# Mutations in a minibinder against a peptidyl carrier protein

The target was a peptidyl carrier protein from Actinomycetes, or possibly one domain of it.

Target sequence: MQHASVIAQFVVEEFLPDVAPADVDVDLDLVDNGVIDSLGLLKVIAWLEDRFGIAADDVELSPEHFRSIRSIDAFVVGATTPPVEAK

Starting binder sequence: SRSAAARFLERVRRDEAAMQAVELVLLHAAENPSFLRRARSEADLRKLASSLRGRRSEEEIRAASERVKREVPPSQREVVEEFFRLVLEAQ

Here is the predicted structure of the unmutated complex.
């Protein structure tokens, strides 16, 4: 996970202000546990596009990508890593 | 005066709460909400509406719209209804 620390920091700053970023389980389902609601998902998506320069129209976007810190990191890594052609 | 699509786009670009209300409709319809924020023209908005209409049934789009109307302030319910109407009329 390349960006989990900065993602966790954003998540706690926006949604869990009394929790240290390191204490959030990266596999916690943020939606099912009530950490992020629908407006929160919009904030996450907007922050990712701004922070990482993601052109979301170049990648498949699904709500499932944003349910956990691990999922968000995987989305960011995939969206910011240049394609590597098969040999 | 202006088309309904043009007035809608102007409204959502001027009013962040209106923009977010319609982005929530896209999210609940399992579409990328960033497409609305990046729409620059009526043509962009029509492409978005046509894509949504082609990928989701009327019932699914209605359910997303009704859910969002329960989540947003009453002042933003009209813009959600306007978007729903534009989507249903799209070809």

All structures and outcomes described here were predicted by computation, and none was measured.

## Step 1: L27I and H28E

For binding to the target, the mutations L27I and H28E were predicted to be harmful. Both lay in helix 2 of the binder, where one moved a side-chain branch closer to the backbone and the other introduced a negative charge. Neither the starting binder nor the variant could be placed reliably on the target, so no contact explained the result. The start remained the parent sequence, the best design so far and the basis for the next step.

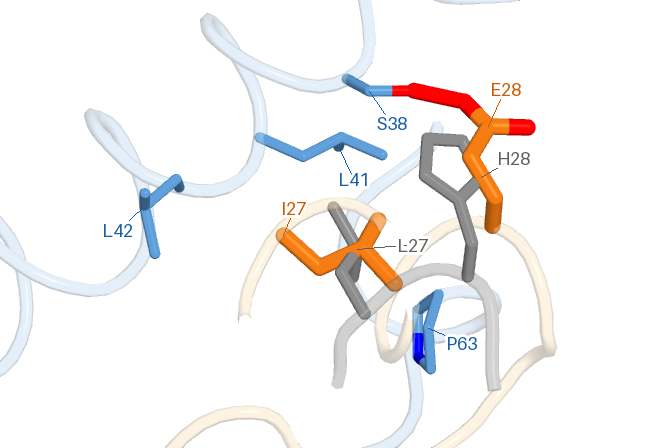
L27I and H28E beside target S38, L41, L42 and P63, with old side chains in gray, new ones in orange and target residues in blue. Only one of the repeated predictions is pictured each time, with dashes for its possible hydrogen bonds; the text follows the consensus of the predictions, so the two can differ.

## Step 2: R38F and E71N

Against the target, the R38F and E71N variant performed worse in the predictions than the parent sequence. An aromatic ring replaced a positive charge in binder helix 3, and an amide replaced a negative charge in helix 5. The binding geometry stayed uncertain, and the pair was dropped.

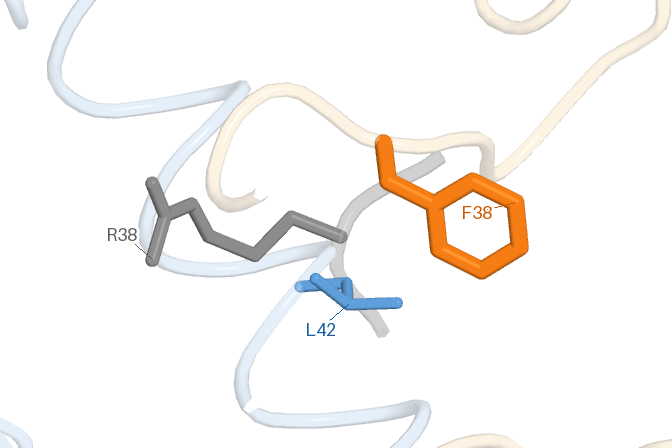
R38F near target L42, with the old binder laid onto the new pose.

## Step 3: Q20L and P33L

Q20L and P33L, it seemed, left predicted affinity for the target lower. The leucines added hydrophobic surface to binder helices 2 and 3, but no well-defined complex emerged from which to read a cause. Neither was kept.

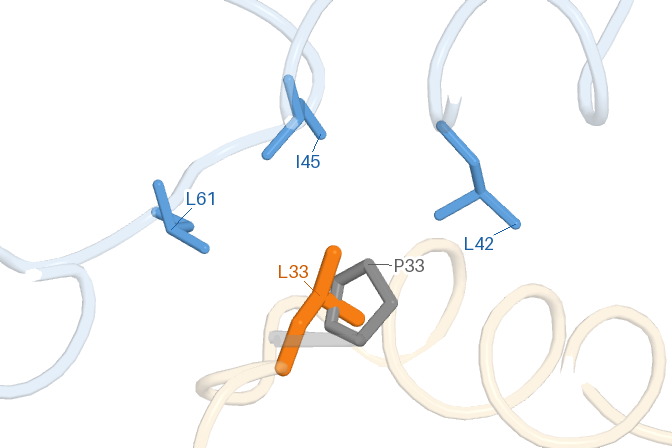
P33L with target L42, I45 and L61.

## Step 4: N32L and P33L

After N32L and P33L, the binder showed a loss in modelled affinity relative to the parent sequence. These leucines sat side by side, where a binder loop entered helix 3. Placement on the target was again unresolved, and the effects of the two mutations could not be separated. The starting sequence was retained.

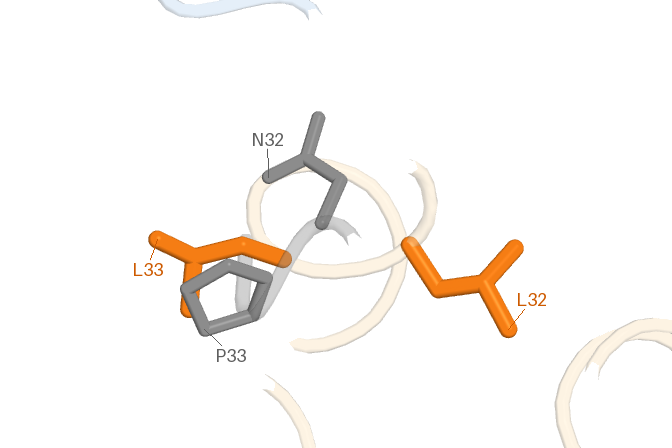
N32L and P33L, with the old binder laid onto the new pose and no target residue close enough to draw.

## Step 5: N32M and F35R

When N32M and F35R were compared with the parent sequence, the computed outcome was strongly positive for binding. The binder now took up a well-defined position. Its loop residue M32 lay against target I45, E49, A56, V59 and L61, while R35 in helix 3 rested on target A56 and formed a salt bridge with target D57.

A flexible, nonpolar methionine plausibly suited this largely aliphatic patch better than a short, polar asparagine, and arginine offered the nearby carboxylate a charge that phenylalanine lacked. The credit belonged to the pair, and both mutations were carried forward.

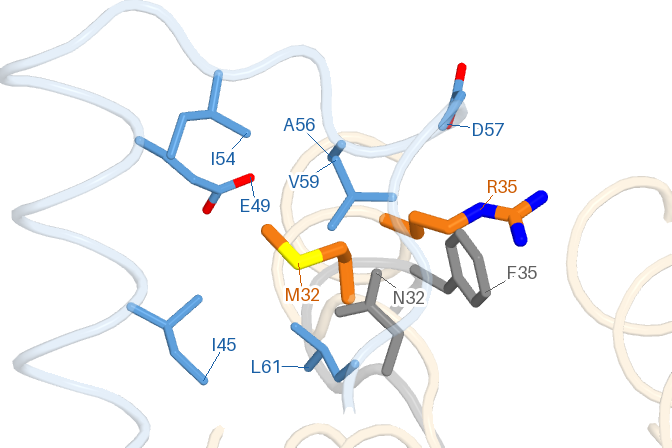
N32M and F35R among target I45, E49, I54, A56, D57, V59 and L61.

## Step 6: A30G

The prediction for A30G, in short, was likely better binding. This binder loop position made a backbone-to-backbone hydrogen bond with target L61 both before and after the mutation. Elsewhere, binder L27 gained contact with target I45, while binder L24 parted from target L39 and binder P33 from target I45.

Glycine permits backbone angles that are costly for alanine, so the loop may have settled more comfortably around the same hydrogen bond. G30 joined the parent sequence.

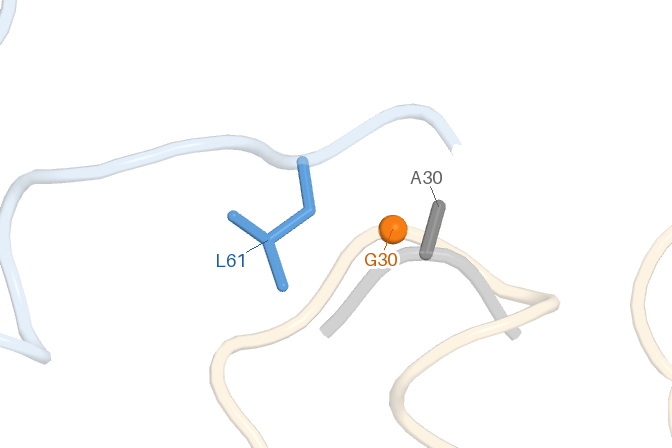
A30G next to target L61.

## Step 7: M32Y

For modelled binding, M32Y was detrimental. The tyrosine kept most of methionine's partners, reached target F75 and donated a hydrogen bond to the backbone of target V59, but it gave up target I45. Binder L24 also regained target L39.

However, the hydrogen bond from binder G30 to target L61 disappeared, as did the salt bridge from binder R35 to target D57. The rigid ring apparently made its new contacts at the expense of its neighbours, and M32 stayed.

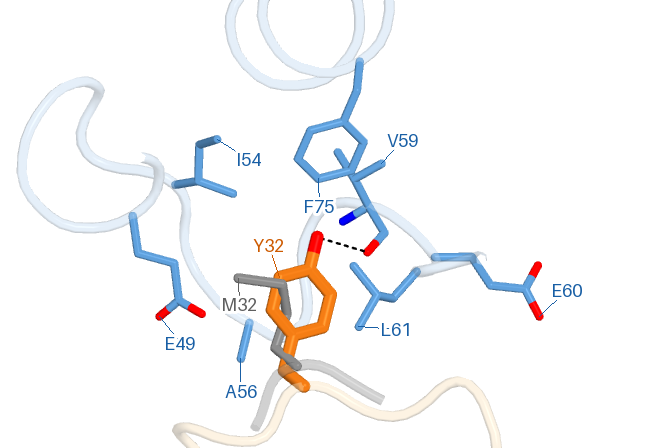
M32Y with target E49, I54, A56, V59, E60, L61 and F75.

## Step 8: Q20G

The Q20G variant was predicted to perform worse against the target than the parent sequence. In binder helix 2, Q20 had leaned on target L39 and L42, whereas glycine only grazed L42. Even a polar side chain can cover leucines with its methylene groups. Losing that cover, perhaps together with some helix stability, probably accounted for the decline, and the mutation was discarded.

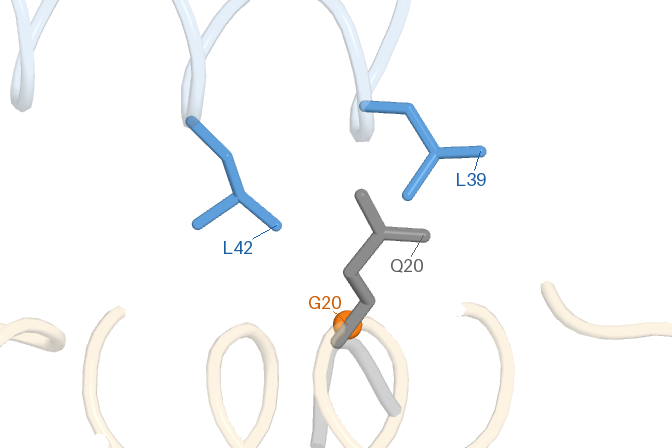
Q20G opposite target L39 and L42.

## Step 9: E31D and M32I

E31D and M32I appeared to leave computed affinity lower. Binder loop residue 31 only brushed target L61, whichever acid occupied it. Isoleucine at position 32 held on to target E49, A56 and L61 but lost I45 and V59, although binder R35 gained a hydrogen bond to the backbone of target A56. A branched side chain may have lacked methionine's reach, but a cost from E31D could not be excluded. The parent sequence stood.

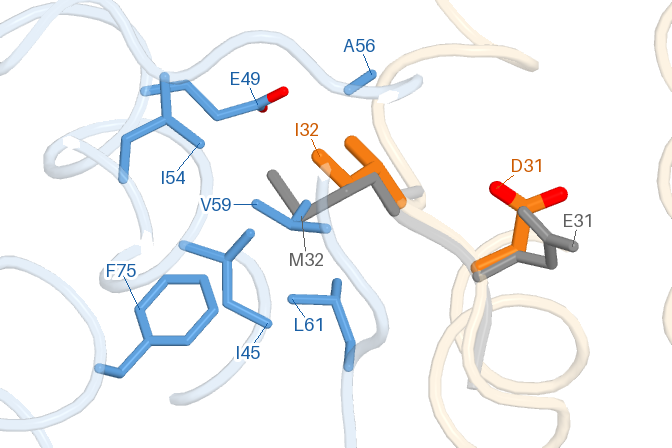
M32I and E31D with target I45, E49, I54, A56, V59, L61 and F75.

## Step 10: E31M and S34R

After E31M and S34R, the binder showed approximate parity with the parent sequence in predicted affinity. Binder residue 31 remained at the fringe of target L61. In helix 3, S34 had hydrogen-bonded to target E49. The arginine instead formed salt bridges with target E49 and D50, lay along A46 and E49, and hydrogen-bonded to the A46 backbone. Meanwhile, binder R35 lost its packing against target A56.

Exposed salt bridges often do little more than repay the cost of shedding water and ordering a long side chain, which may have been the case here. The pair was not adopted.

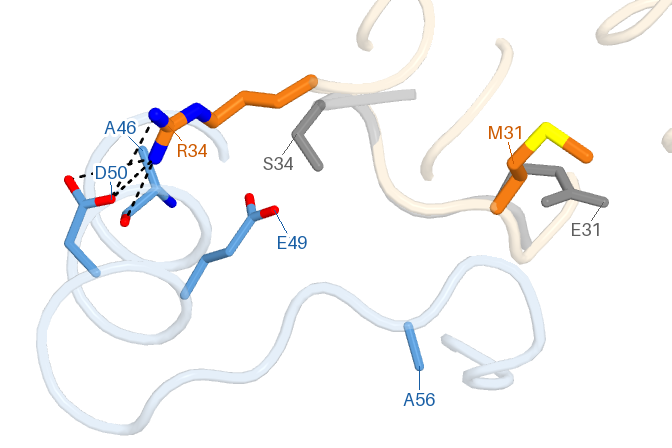
S34R and E31M with target A46, E49, D50 and A56.

## Step 11: M19E and M32P

For M19E and M32P against the parent sequence, the computed outcome was strongly negative for binding. Position 19, in binder helix 2, had no lasting contact with the target in either form. Proline at position 32 retained only target A56 and L61, and binder R35 no longer rested on A56.

Proline probably covered too little of the patch and constrained the loop, though the new charge at position 19 could also have disturbed the binder itself. Both mutations were rejected.

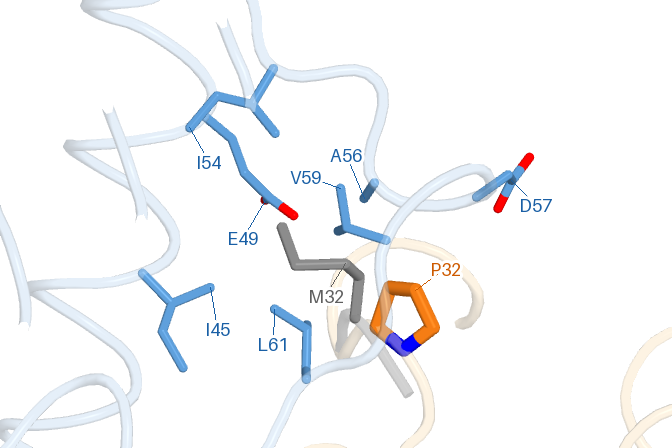
M32P amid target I45, E49, I54, A56, D57, V59 and L61.

## Step 12: L27F and M32S

In brief, the prediction for L27F and M32S was likely much worse binding. Binder L27, in helix 2, had touched target L41 and I45, and phenylalanine extended this to L61, S62, P63 and F66. Serine at position 32, however, kept only target A56. Binder P33 gained target I45, while binder R35 lost its packing on target A56.

Whatever the broader aromatic contact contributed, it seemingly could not offset a small, polar residue in place of M32. The variant was set aside.

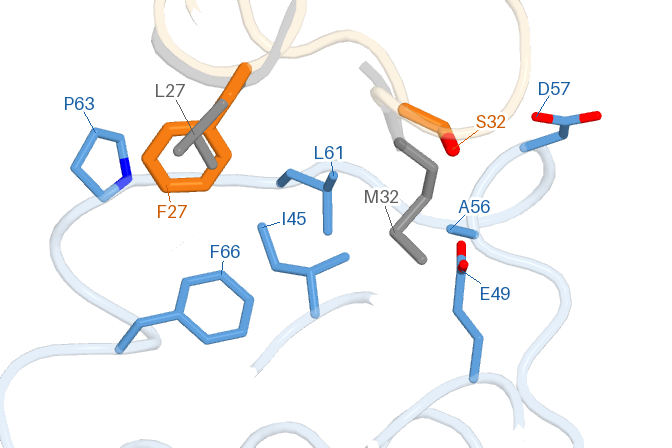
L27F and M32S with target I45, E49, A56, D57, L61, P63 and F66.

## Step 13: L27Y and M32V

For binding to the target, L27Y and M32V were predicted to be very harmful. The tyrosine added target F66 to the existing contacts with L41 and I45. Valine preserved target E49, A56, V59 and L61 but fell short of I45, which binder P33 now touched. Nonpolar character alone may have been insufficient at position 32, or the tyrosine hydroxyl may have been ill suited to its hydrophobic surroundings. Neither mutation was retained.

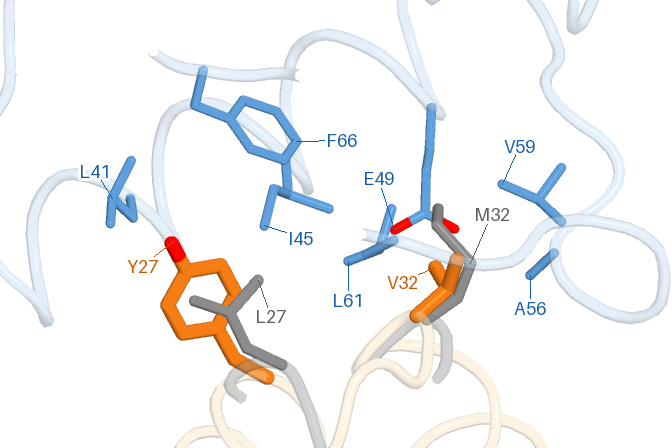
M32V and L27Y with target L41, I45, E49, A56, V59, L61 and F66.

## Step 14: L24K

Against the target, the modelled L24K variant performed far worse than the parent sequence. Leucine at this position in binder helix 2 had packed against target S38 and L42, and lysine kept both while adding L39. The wider contact thus brought a charge up against target leucines with no salt bridge to compensate, a likely source of the penalty. L24 was kept.

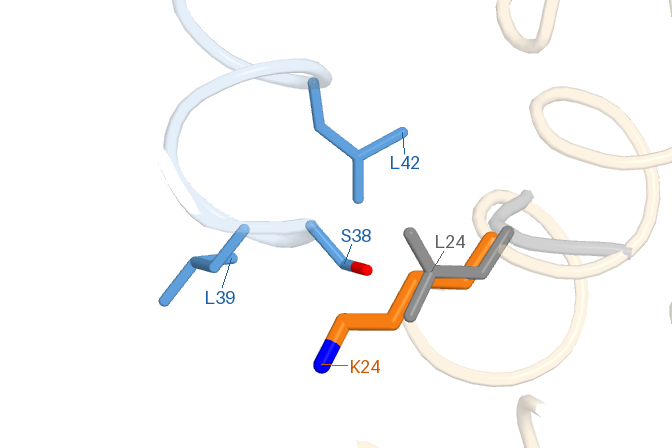
L24K facing target S38, L39 and L42.

## Step 15: L24F and R35K

It seemed that L24F and R35K left expected affinity lower. Phenylalanine at binder position 24 touched target S38 but lost L42. Lysine at position 35 maintained the salt bridge with target D57 and packed against A56 and D57. Binder P33 gained target I45, and binder E71 lost its hydrogen bond to target S38.

Because the charge pair survived, a poor fit of the ring was a reasonable suspicion, though neither mutation was tested alone. The parent sequence was unchanged.

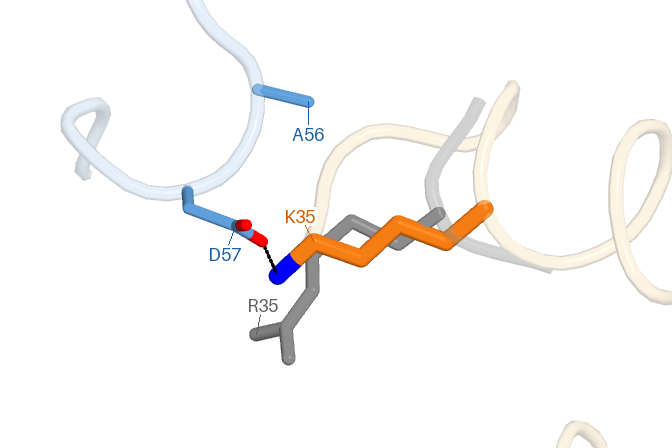
R35K beside target A56 and D57.

## Step 16: M32Q and S34G

After M32Q and S34G, the binder showed a large loss in predicted affinity relative to the parent sequence. Glutamine, similar to methionine in length but polar, contacted only target A56 and L61. Glycine removed the hydroxyl of S34, and the hydrogen bond to target E49 gave way to a marginal contact.

Binder G30 also lost its backbone bond with target L61, and binder R35 lost both target A56 and the D57 salt bridge. The whole segment appeared to have loosened, and the pair was dropped.

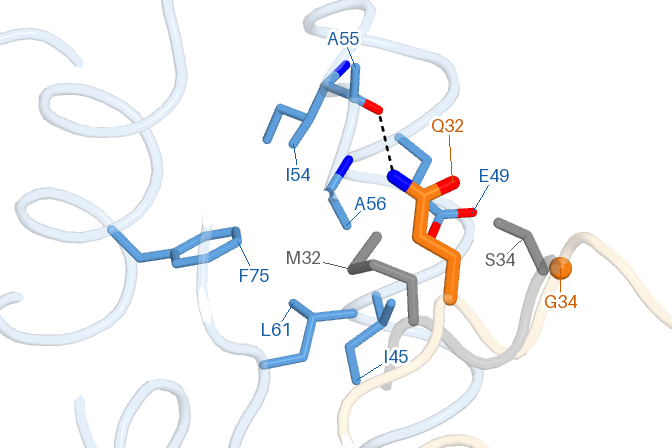
M32Q and S34G with target I45, E49, I54, A55, A56, L61 and F75.

## Step 17: A5L

With A5L set against the parent sequence, the computed outcome was essentially flat for binding. Neither alanine nor leucine at this site in binder helix 1 made persistent contact with the target, so the added nonpolar surface presumably had nothing to engage. A5 remained.

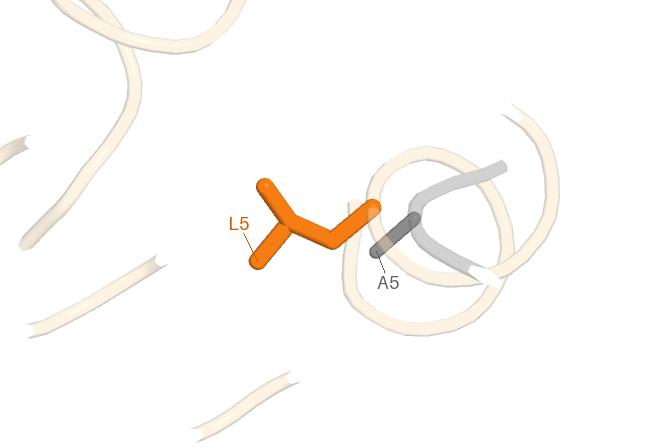
A5L, with no target residue near enough to draw.

## Step 18: E31M and R56K

The short verdict on E31M and R56K was likely better binding, as modelled. Both lay in binder loops, and neither changed partners: residue 31 still skimmed target L61, and residue 56 still formed a salt bridge with target E60. Elsewhere, binder P33 gained contact with target I45, and binder R35 gained a hydrogen bond to the backbone of target D57.

The direct contacts did not explain the improvement. Removing a negative charge near an acidic target may have helped, but E31M had brought no net gain alongside S34R, so neither mutation could be credited alone. Both entered the parent sequence.

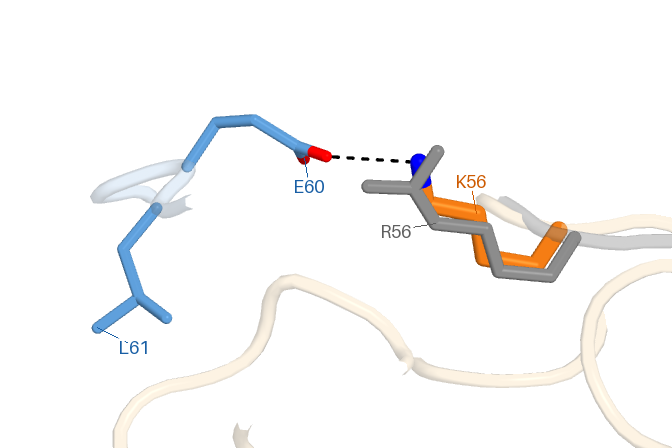
R56K near target E60 and L61.

## Step 19: R35Q

For predicted binding, R35Q was unfavorable. In the current parent sequence, binder R35 lay against target D57 and hydrogen-bonded to its backbone. Glutamine transferred both interactions to target A56. A neutral amide probably complemented this acidic stretch less well than the longer, positively charged arginine, and R35 was retained.

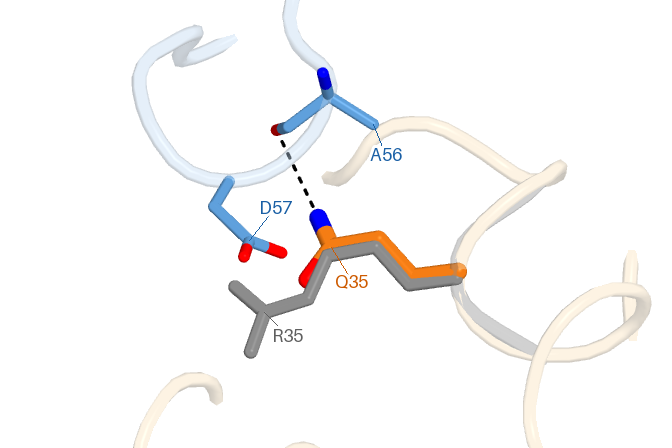
R35Q alongside target A56 and D57.

## The design with A30G, E31M, N32M, F35R and R56K

The best design overall was the variant from step 18, which was predicted to bind far better than the start and had a confidently modelled interface.

Final binder sequence: SRSAAARFLERVRRDEAAMQAVELVLLHAGMMPSRLRRARSEADLRKLASSLRGRKSEEEIRAASERVKREVPPSQREVVEEFFRLVLEAQ

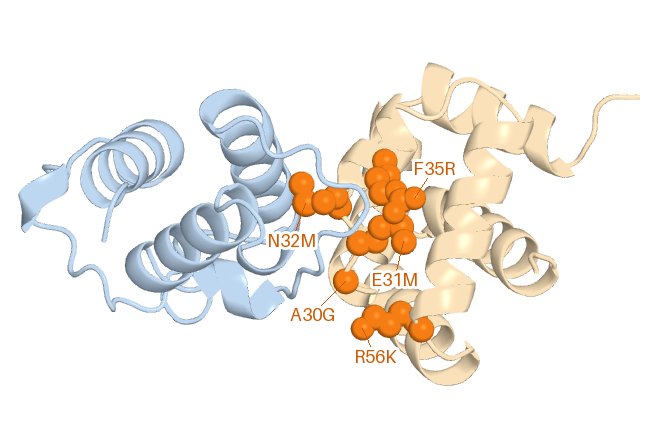
The whole final complex, with the target in pale blue, the binder in pale orange and side chains that differ from the start as orange spheres.

## What the target wanted from a binder

The predictions favored a long, flexible, nonpolar side chain at binder position 32, where methionine spanned target I45, E49, V59 and L61. Every replacement for it lost that position's contact with I45, and every such variant fared worse, although only tyrosine was tested alone. Nearby, the favored binder residues were glycine at 30, bonded through its backbone to target L61, and arginine at 35, facing target D57.

Along binder helix 2, the best design covered the target's hydrophobic L39, L41, L42 and I45 with Q20, L24 and L27. Position 20 appeared to need a side chain able to reach the leucines, and position 24 an uncharged, aliphatic one. Polar partners completed the modelled interface: binder S34 and R38 met target E49, binder R55 and K56 met target E60, and binder E71 met target S38. M31 and K56 were favored as a pair.

The predictions argued against short, branched, polar or bulky substitutes for binder M32, glycine at 20, lysine at 24 and glutamine at 35. They also gave no reward for extra contacts as such, favoring side chains that matched the local chemistry and left neighbouring interactions intact.